How does an antibody hold a surface where charged side chains crowd around small patches of hydrocarbon? This largely helical site, on an aldolase/citrate lyase family protein from Streptomyces, mixes glutamates, arginines and lysine with alanine, proline and leucine, and covering a charge costs energy unless something replaces its water.

The target sequence is: MTSETRENGLSTTPLTWLYVPGDRPARVEKALSAGADVVLVDLEDAVASDGKEYARAAVVELLSEPVPVPVHVRVNHLDGPWGAHDVAALAGLPHLSGLRLPKSRGPEDVRRAAVACGGAPVPELYPILE

The starting antibody Fv is: VH: QVQLVQSGAEVKKPGASVKVSCKASGYNFTSFKINWVRQAPRQGLEWMGMINPSNGETRYAQKFKDRVTMTRDTSTSTVYMELSSLRSEDTAVYYCARQRYREYAIYMVYWGQGTLVTVSS VL: DIVMTQTPLSLSVTPGQPASISCRSSESLVDSDGDDQLYWYLHKPGQPPQLLIYLADIRRSGVPDRFSGSGSGTDFTLKISRVEAEDVGVYYCMQGLEYPLTFGGGTKVEIK

Here is the predicted structure of the unmutated complex.
């Protein structure tokens, strides 16, 4: 379990972030009450390939209920076998605050993620540039 | 909103059977397991078993294994608990309750309102 | 089966005073991820049980912050920092580590 502080784009006020692997649902529950400003649930690098489908399902169940702080989910790469499925499952969840798109190269990757939502409401999309 | 609405109170004679229904709404019915818990007068909470609505798989507490049957009807989003060969000690309030997670963290968050079953001569 | 033992069996509390309930399990409740599979429920007359604390120490959304859970392994505690009239009922610990799910015997909390 990791934590990270990030500055808001137009503010010097620090925000605290807690990163937590999505395949550890008890850890995710504990992270939500740990006092961070945002919790980031990771489906990508913190989750082994054989755990990615389980992690997706667990996060979907988590976000079907109210959460005490904003939750972002880092989905898998859209070029790989899981990313589009991650986005499709998470789109429209009422308690999701945003999706993090790893290794994004520009606006086309944001459009690809929006298409992967498949008609569900498009959540806030946060490309992560390398 | 997640809701579990149970059938009404029942009065039964010893030796009879009772079938309590629990209709689920507000979520994907097959995604979450349903547990049954009862409380007899002046006693604590007692787990009876669970059903997985996706495939009908069940697990029963040893005490009830020979007398309880749990089923589901996915077309009506309803689970049933049937208890046979009723005895006076089966007088209790029976609750259905949904698990928070499908596969892990076995605990119940959403509860039905309870169904009083009275077994008397 | 994992046996859950609660103490005390009943507790009579002056309003505004603290209350503490102990729960002990016959086996460790730590799962393979290192988390304690221990839950606290409140059962009020005429209502279904309501979840207060999950995973030993996490308060469910909407539960007042005067409720707190602590402990690990086999020994757990539920505390109410200032008991209010709406807190009256029977409190149960439950283990969720393995089937059959088992509850403690309950602790009745009353206002005196």
């Amino acid at each position: 379990m990791t934590s990270e502080t990030r500055e808001n784009g137009l503010s010097t006020t620090p925000l605290t972030w807690l990163y937590v692997p999505g395949d550890r649902p008890a850890r995710v529950e504990k992270a939500l009450s740990a006092g961070a400003d945002v919790v980031l649930v990771d489906l990508e690098d913190a989750v082994a390939s054989d755990g990615k489908e389980y992690a997706r399902a667990a996060v979907v169940e988590l976000l079907s209920e109210p959460v005490p702080v904003p939750v972002h989910v880092r989905v898998n790469h859209l070029d790989g076998p899981w990313g589009a499925h991650d986005v499709a499952a998470l789109a429209g969840l009422p308690h999701l605050s945003g999706l993090r798109l790893p290794k994004s190269r520009g606006p086309e990757d944001v459009r690809r993620a929006a298409v992967a939502c498949g008609g569900a409401p498009v959540p806030e999309l946060y490309p992560i540039l390398e | 909103q997640v809701q579990l609405v149970q059938s009404g109170a029942e009065v039964k004679k010893p030796g009879a059977s009772v079938k309590v229904s629990c209709k689920a709404s507000g979520y994907n019915f097959t995604s979450f397991k349903i547990n049954w818990v009862r409380q007899a007068p002046r006693q604590g909470l007692e787990w009876m078993g669970m059903i997985n609505p996706s495939n009908g798989e069940t697990r029963y507490a040893q005490k009830f294994k020979d007398r309880v049957t749990m089923t589901r009807d996915t077309s009506t989003s309803t689970v049933y608990m049937e208890l046979s060969s009723l005895r006076s000690e089966d007088t209790a309030v029976y609750y259905c309750a949904r698990q928070r997670y499908r596969e892990y963290a076995i605990y119940m968050v959403y509860w039905g309102q309870g169904t009083l079953v009275t077994v008397s001569s | 089966d994992i046996v859950m033992t609660q103490t005390p069996l009943s507790l009579s509390v002056t309003p505004g005073q603290p209350a503490s309930i102990s729960c002990r399990s016959s086996e460790s409740l730590v799962d393979s991820d290192g988390d304690d599979q221990l839950y606290w429920y409140l059962h009020k007359p005429g209502q279904p049980p309501q979840l207060l604390i999950y995973l030993a120490d996490i308060r469910r959304s909407g539960v007042p912050d005067r409720f707190s859970g602590s402990g690990s392994g086999t020994d757990f505690t539920l505390k109410i920092s200032r008991v209010e009239a709406e807190d009256v009922g029977v409190y149960y610990c439950m283990q969720g580590l393995e089937y059959p799910l088992t509850f403690g015997g309950g602790t009745k909390v009353e206002i005196k």

All structures and binding outcomes here are computed predictions, not measurements. H: and L: mark the binder's heavy and light chains, target residues have no prefix, and numbering runs sequentially along each chain. Each design is compared with the parent sequence, meaning the best so far.

True or false: H:Tyr101Arg weakens predicted binding. True, it becomes weaker. In the parent, this CDR-H3 tyrosine rests against Pro25 and Glu29 and hydrogen-bonds to the latter. Arginine yields no reliable pose, suggesting that a complementary charge cannot replace the ring's fit.

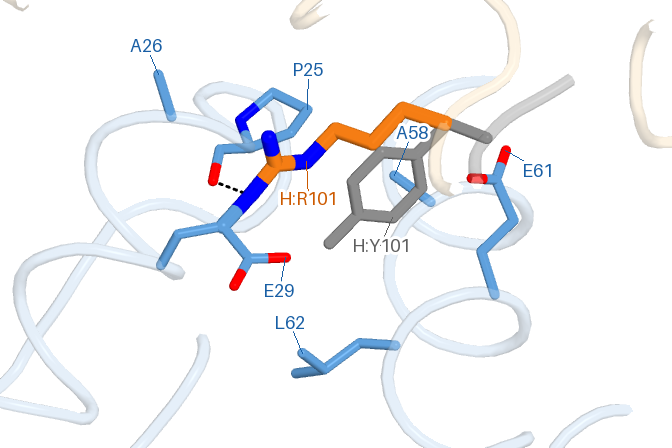
H:Tyr101Arg, with the old side chain gray, the new one orange, and target residues including Pro25 and Glu29 blue. Throughout, dashed lines are the polar contacts of just the one model drawn; some don't hold up in repeat predictions, and the text doesn't count them.

Is the antibody predicted to bind better with L:Gly34Asn? No, about the same. Neither residue makes a lasting target contact from this CDR-L1 position. A hydrogen bond appears between H:Tyr107 and Glu29 without evident benefit, and glycine stays.

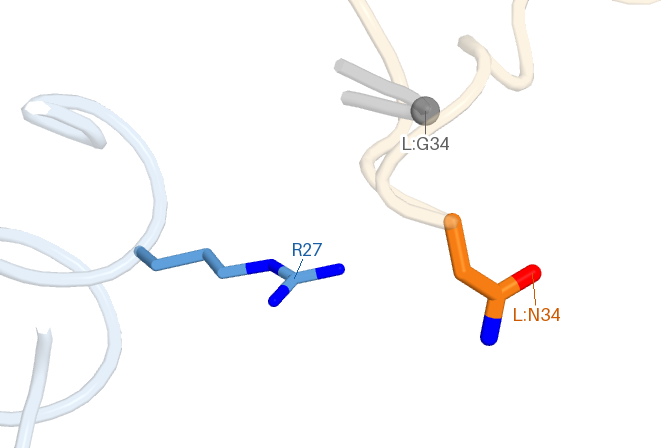
L:Gly34Asn, shown with Arg27.

If H:Arg100Asn were the only difference from the parent sequence, would modelled binding remain the same? No, it would decrease. This CDR-H3 arginine forms a salt bridge with Glu29 and a hydrogen bond to the Glu61 backbone. Asparagine, which cannot be placed with confidence, probably lacks the necessary reach and charge.

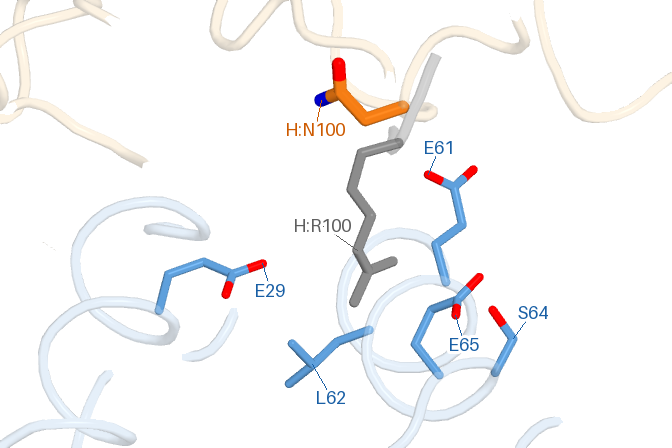
H:Arg100Asn laid onto the parent's pose, with Glu29, Glu61 and Glu65.

With L:Asp35Phe, does the binder become less sticky toward the target? No, it is predicted to be far stickier. The CDR-L1 aspartate pairs with Arg27 and touches Lys30, whereas phenylalanine lies against Ala26, Arg27 and Lys30. L:Asp33 takes over the Arg27 salt bridge in place of its backbone hydrogen bond, while H:Arg100 loses its bond to the Glu61 backbone. Alanine and the hydrocarbon stems of these basic residues apparently offer a nonpolar patch. The mutation is carried forward.

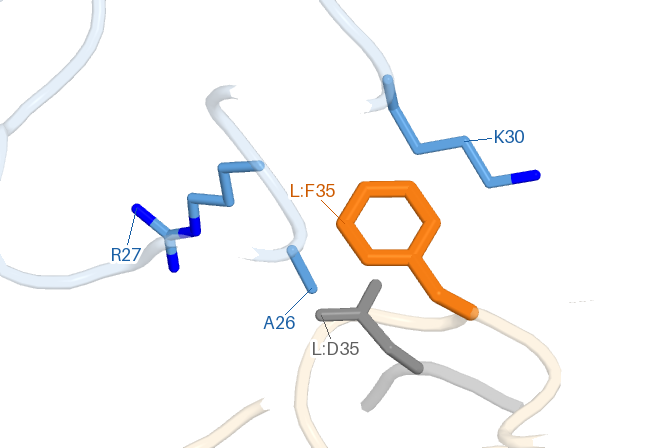
L:Asp35Phe beside Ala26, Arg27 and Lys30.

Does H:Arg100Leu leave computed binding unchanged? No, it drops sharply. In this parent, arginine makes salt bridges with Glu29 and Glu61 and hydrogen-bonds to the Leu62 backbone. Leucine can do neither and gives no dependable pose, so this acidic patch seems ill suited to plain hydrocarbon.

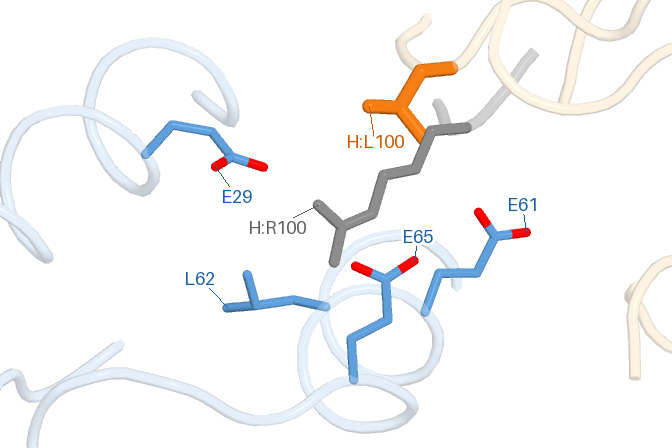
H:Arg100Leu among Glu29, Glu61, Leu62 and Glu65.

Compared with the parent sequence, does H:Tyr110Asp improve binding? No, the predictions are on a par. This CDR-H3 tyrosine hydrogen-bonds to Glu61 and Glu65, while aspartate has no persistent contact. Those bonds may be worth little more than bonds to water. The parent is retained.

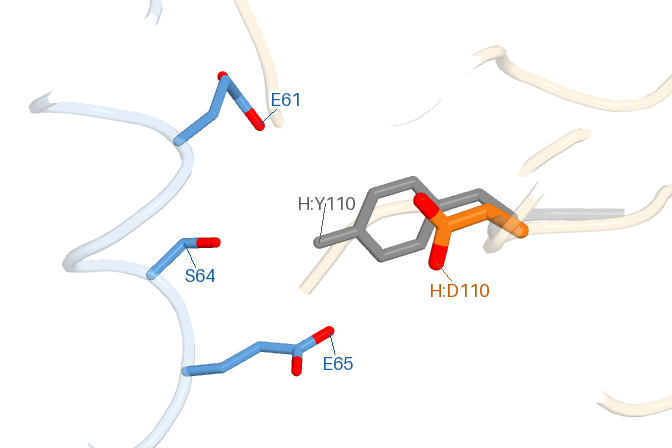
H:Tyr110Asp with Glu61, Ser64 and Glu65.

True or false: H:Phe32Leu makes the antibody a weaker binder. False, it is predicted to become stronger. In CDR-H1, phenylalanine touches Ala57 and Glu61, and leucine keeps only Glu61. H:Arg100 switches a salt bridge from Glu61 to Glu65 and regains the Glu61 backbone, while H:Tyr110 loses its hydrogen bond to Glu61. The smaller side chain may let its neighbours settle more favorably. Leucine joins the parent sequence.

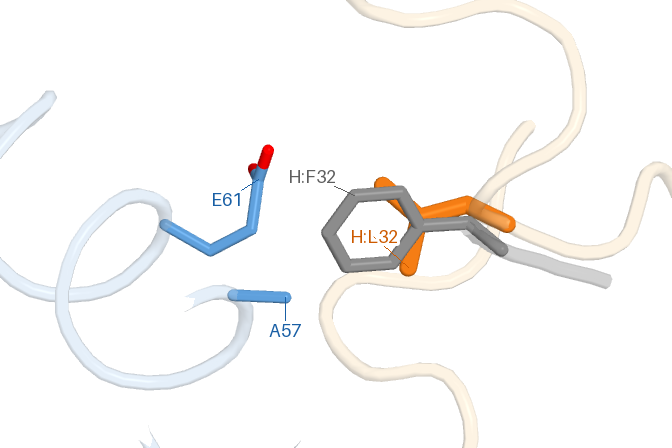
H:Phe32Leu beside Ala57 and Glu61.

Is binding expected to be better with L:Asp57Glu? No, worse. Either acid at this CDR-L2 position forms a salt bridge with Lys30, but the bridge from H:Arg100 to Glu65 disappears. The extra methylene may shift the docking, though the local contacts do not explain the decline.

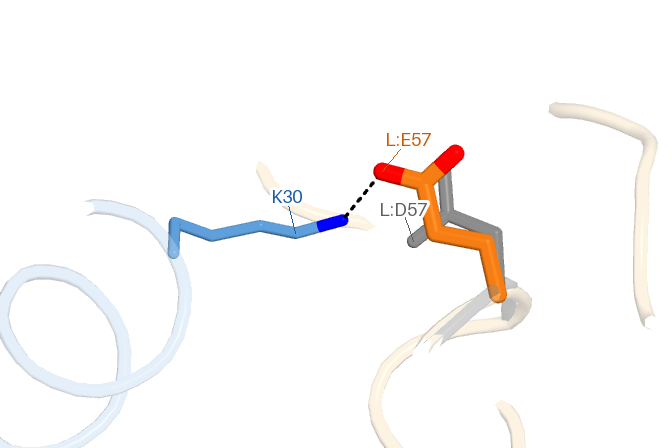
L:Asp57Glu with Lys30.

If L:Phe35Ile were the only change, would predicted binding remain the same? No, it would increase. Isoleucine covers Ala26, Arg27 and Lys30, as phenylalanine does. Elsewhere, H:Arg100 gains a salt bridge with Glu61 and contact with Glu65, H:Arg102 pairs with Glu53, and L:Leu55 stops leaning on Lys30. A compact, branched group perhaps serves the same patch while letting the heavy chain seat better. Isoleucine is kept.

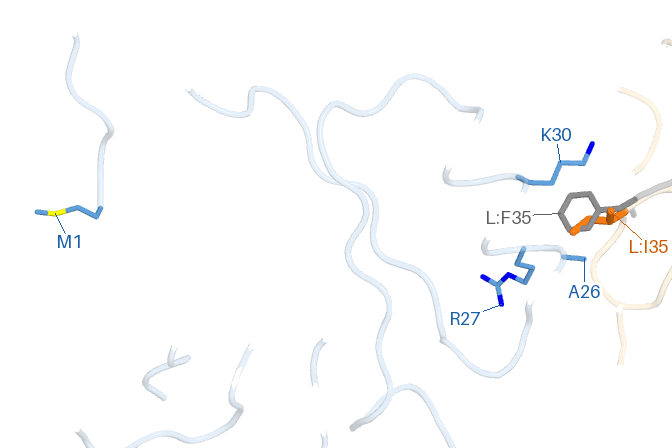
L:Phe35Ile against Ala26, Arg27 and Lys30.

Does H:Ala105Pro make the binder less sticky? No, it is modelled as stickier. Alanine touches Ala26, and proline extends that contact to Pro25. Its ring may also stiffen CDR-H3. The gain comes although H:Arg100 loses its Glu61 salt bridge, H:Glu103 its backbone hydrogen bond to the target's Tyr54, and H:Tyr104 its packing against Pro25. Proline is carried forward.

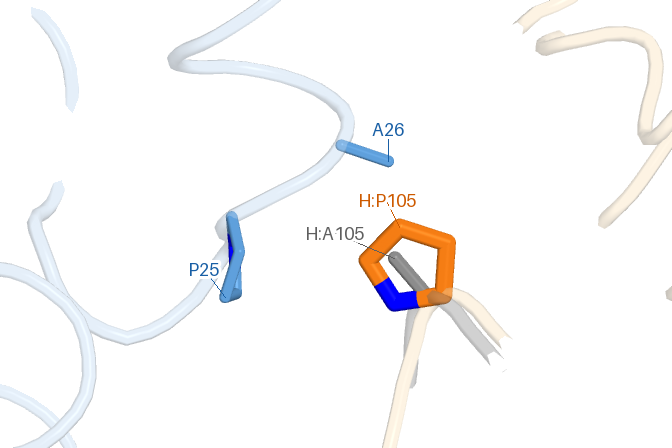
H:Ala105Pro beside Pro25 and Ala26.

Does L:Tyr54Met leave predicted binding unchanged? Yes, essentially unchanged. This framework tyrosine lies against Glu29 and hydrogen-bonds to it, whereas methionine only grazes it. H:Arg100 and H:Tyr107 pick up polar contacts to Glu29, possibly compensating, and L:Ser61 meets Pro66. Tyrosine stays.

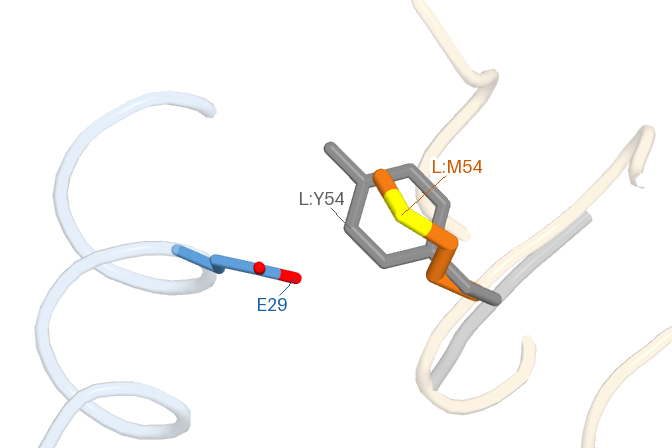
L:Tyr54Met with Glu29.

Set against the parent sequence, does L:Ser61Pro improve binding? No, computed binding is comparable. Both residues merely brush Pro66 from CDR-L2, probably too lightly for their chemistry to matter, and serine remains.

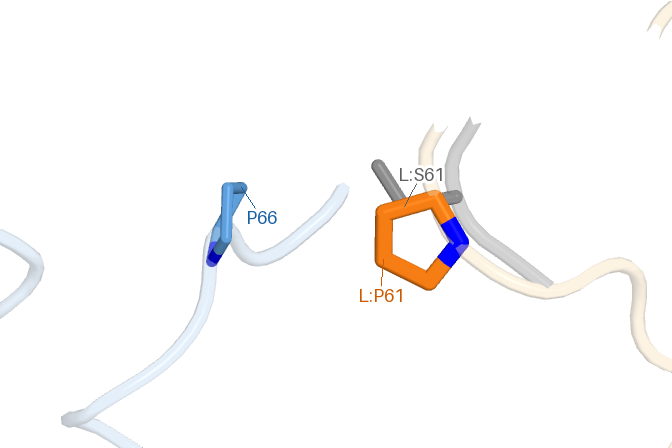
L:Ser61Pro near Pro66.

True or false: H:Tyr101Asn weakens modelled binding. True, it becomes far weaker. Tyrosine now nestles among Pro25, Glu29, Ala58, Glu61 and Leu62, still hydrogen-bonding to Glu29. Asparagine scarcely reaches Pro25 and Glu29. H:Arg98 also loses its salt bridge with Glu61, and H:Arg102 leaves the target's Glu53 and Tyr54 for Glu61. Taken with the arginine design, this suggests a need for a broad aromatic surface that polar groups alone cannot supply.

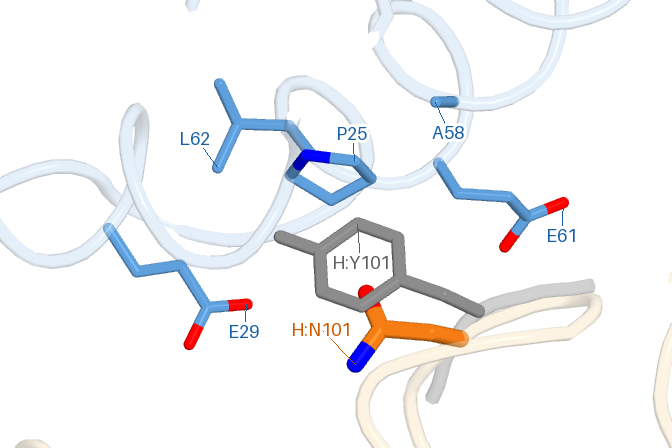
H:Tyr101Asn among Pro25, Glu29, Ala58, Glu61 and Leu62.

Does the antibody bind better with H:Tyr104Phe? No, the prediction is about the same. Either ring makes only glancing contact from CDR-H3 with the target's Pro25 and Tyr54, so the hydroxyl appears dispensable. The parent stands.

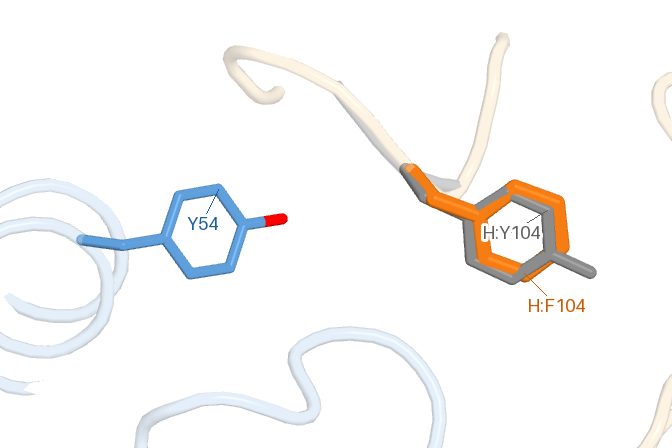
H:Tyr104Phe near the target's Tyr54.

If H:Arg100Asn were the only difference from the present parent, would binding remain the same? No, it would be expected to decrease. Arginine here hydrogen-bonds to the backbones of Glu61 and Leu62 and pairs with Glu65, while asparagine hardly meets Glu61. H:Tyr101 loses contact with Leu62, and new contacts from H:Tyr104 and H:Tyr110 evidently fall short of compensating. Arginine's partners vary between parents, but its length and charge seem consistently useful.

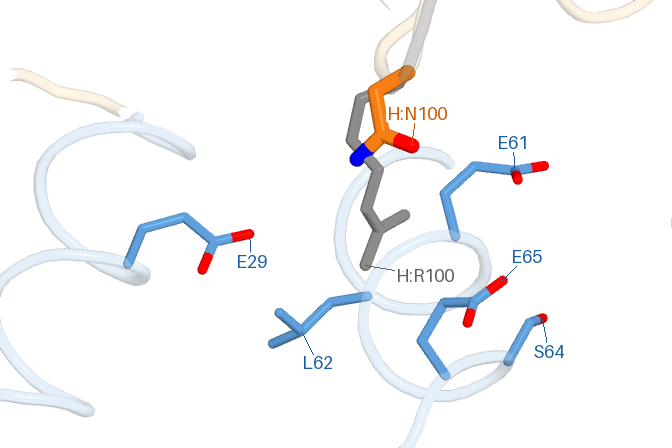
H:Arg100Asn with Glu61, Leu62 and Glu65.

With H:Tyr104Trp, does the binder become less sticky? No, it is predicted to be about equally sticky. Tyrosine skims the target, while the tryptophan design makes a backbone hydrogen bond to the target's Tyr54. The larger ring apparently finds little extra surface to cover, and it is not adopted.

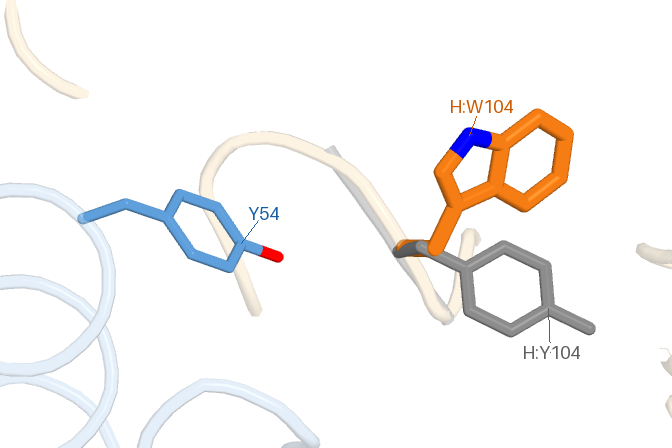
H:Tyr104Trp beside the target's Tyr54.

The best design overall is H:Phe32Leu/H:Ala105Pro/L:Asp35Ile, predicted to bind far better than the start. Its sequence is: VH: QVQLVQSGAEVKKPGASVKVSCKASGYNFTSLKINWVRQAPRQGLEWMGMINPSNGETRYAQKFKDRVTMTRDTSTSTVYMELSSLRSEDTAVYYCARQRYREYPIYMVYWGQGTLVTVSS VL: DIVMTQTPLSLSVTPGQPASISCRSSESLVDSDGIDQLYWYLHKPGQPPQLLIYLADIRRSGVPDRFSGSGSGTDFTLKISRVEAEDVGVYYCMQGLEYPLTFGGGTKVEIK

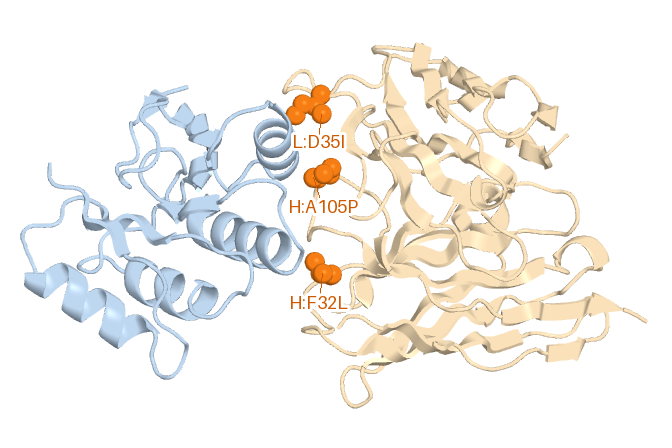
The final complex, with the target pale blue, the binder pale orange, and side chains that differ from the start as orange spheres.

The predictions favor an interface centred on CDR-H3, with tyrosine at H:101 to lie among the helical residues and bond to Glu29, and arginine at H:100 to reach glutamates and backbone oxygens. Around these, they favor compact nonpolar side chains: isoleucine at L:35 over Ala26, Arg27 and Lys30, proline at H:105 against Pro25 and Ala26, and leucine at H:32 beside Glu61. At L:57, aspartate is preferred to glutamate as the partner for Lys30.

They disfavor trading the H:101 ring for arginine or asparagine, shortening and neutralizing H:100, or choosing an acid at L:35 simply because basic residues are nearby. The mutations tried at H:104, H:110, L:34, L:54 and L:61 barely move predicted binding, even where hydrogen bonds come or go.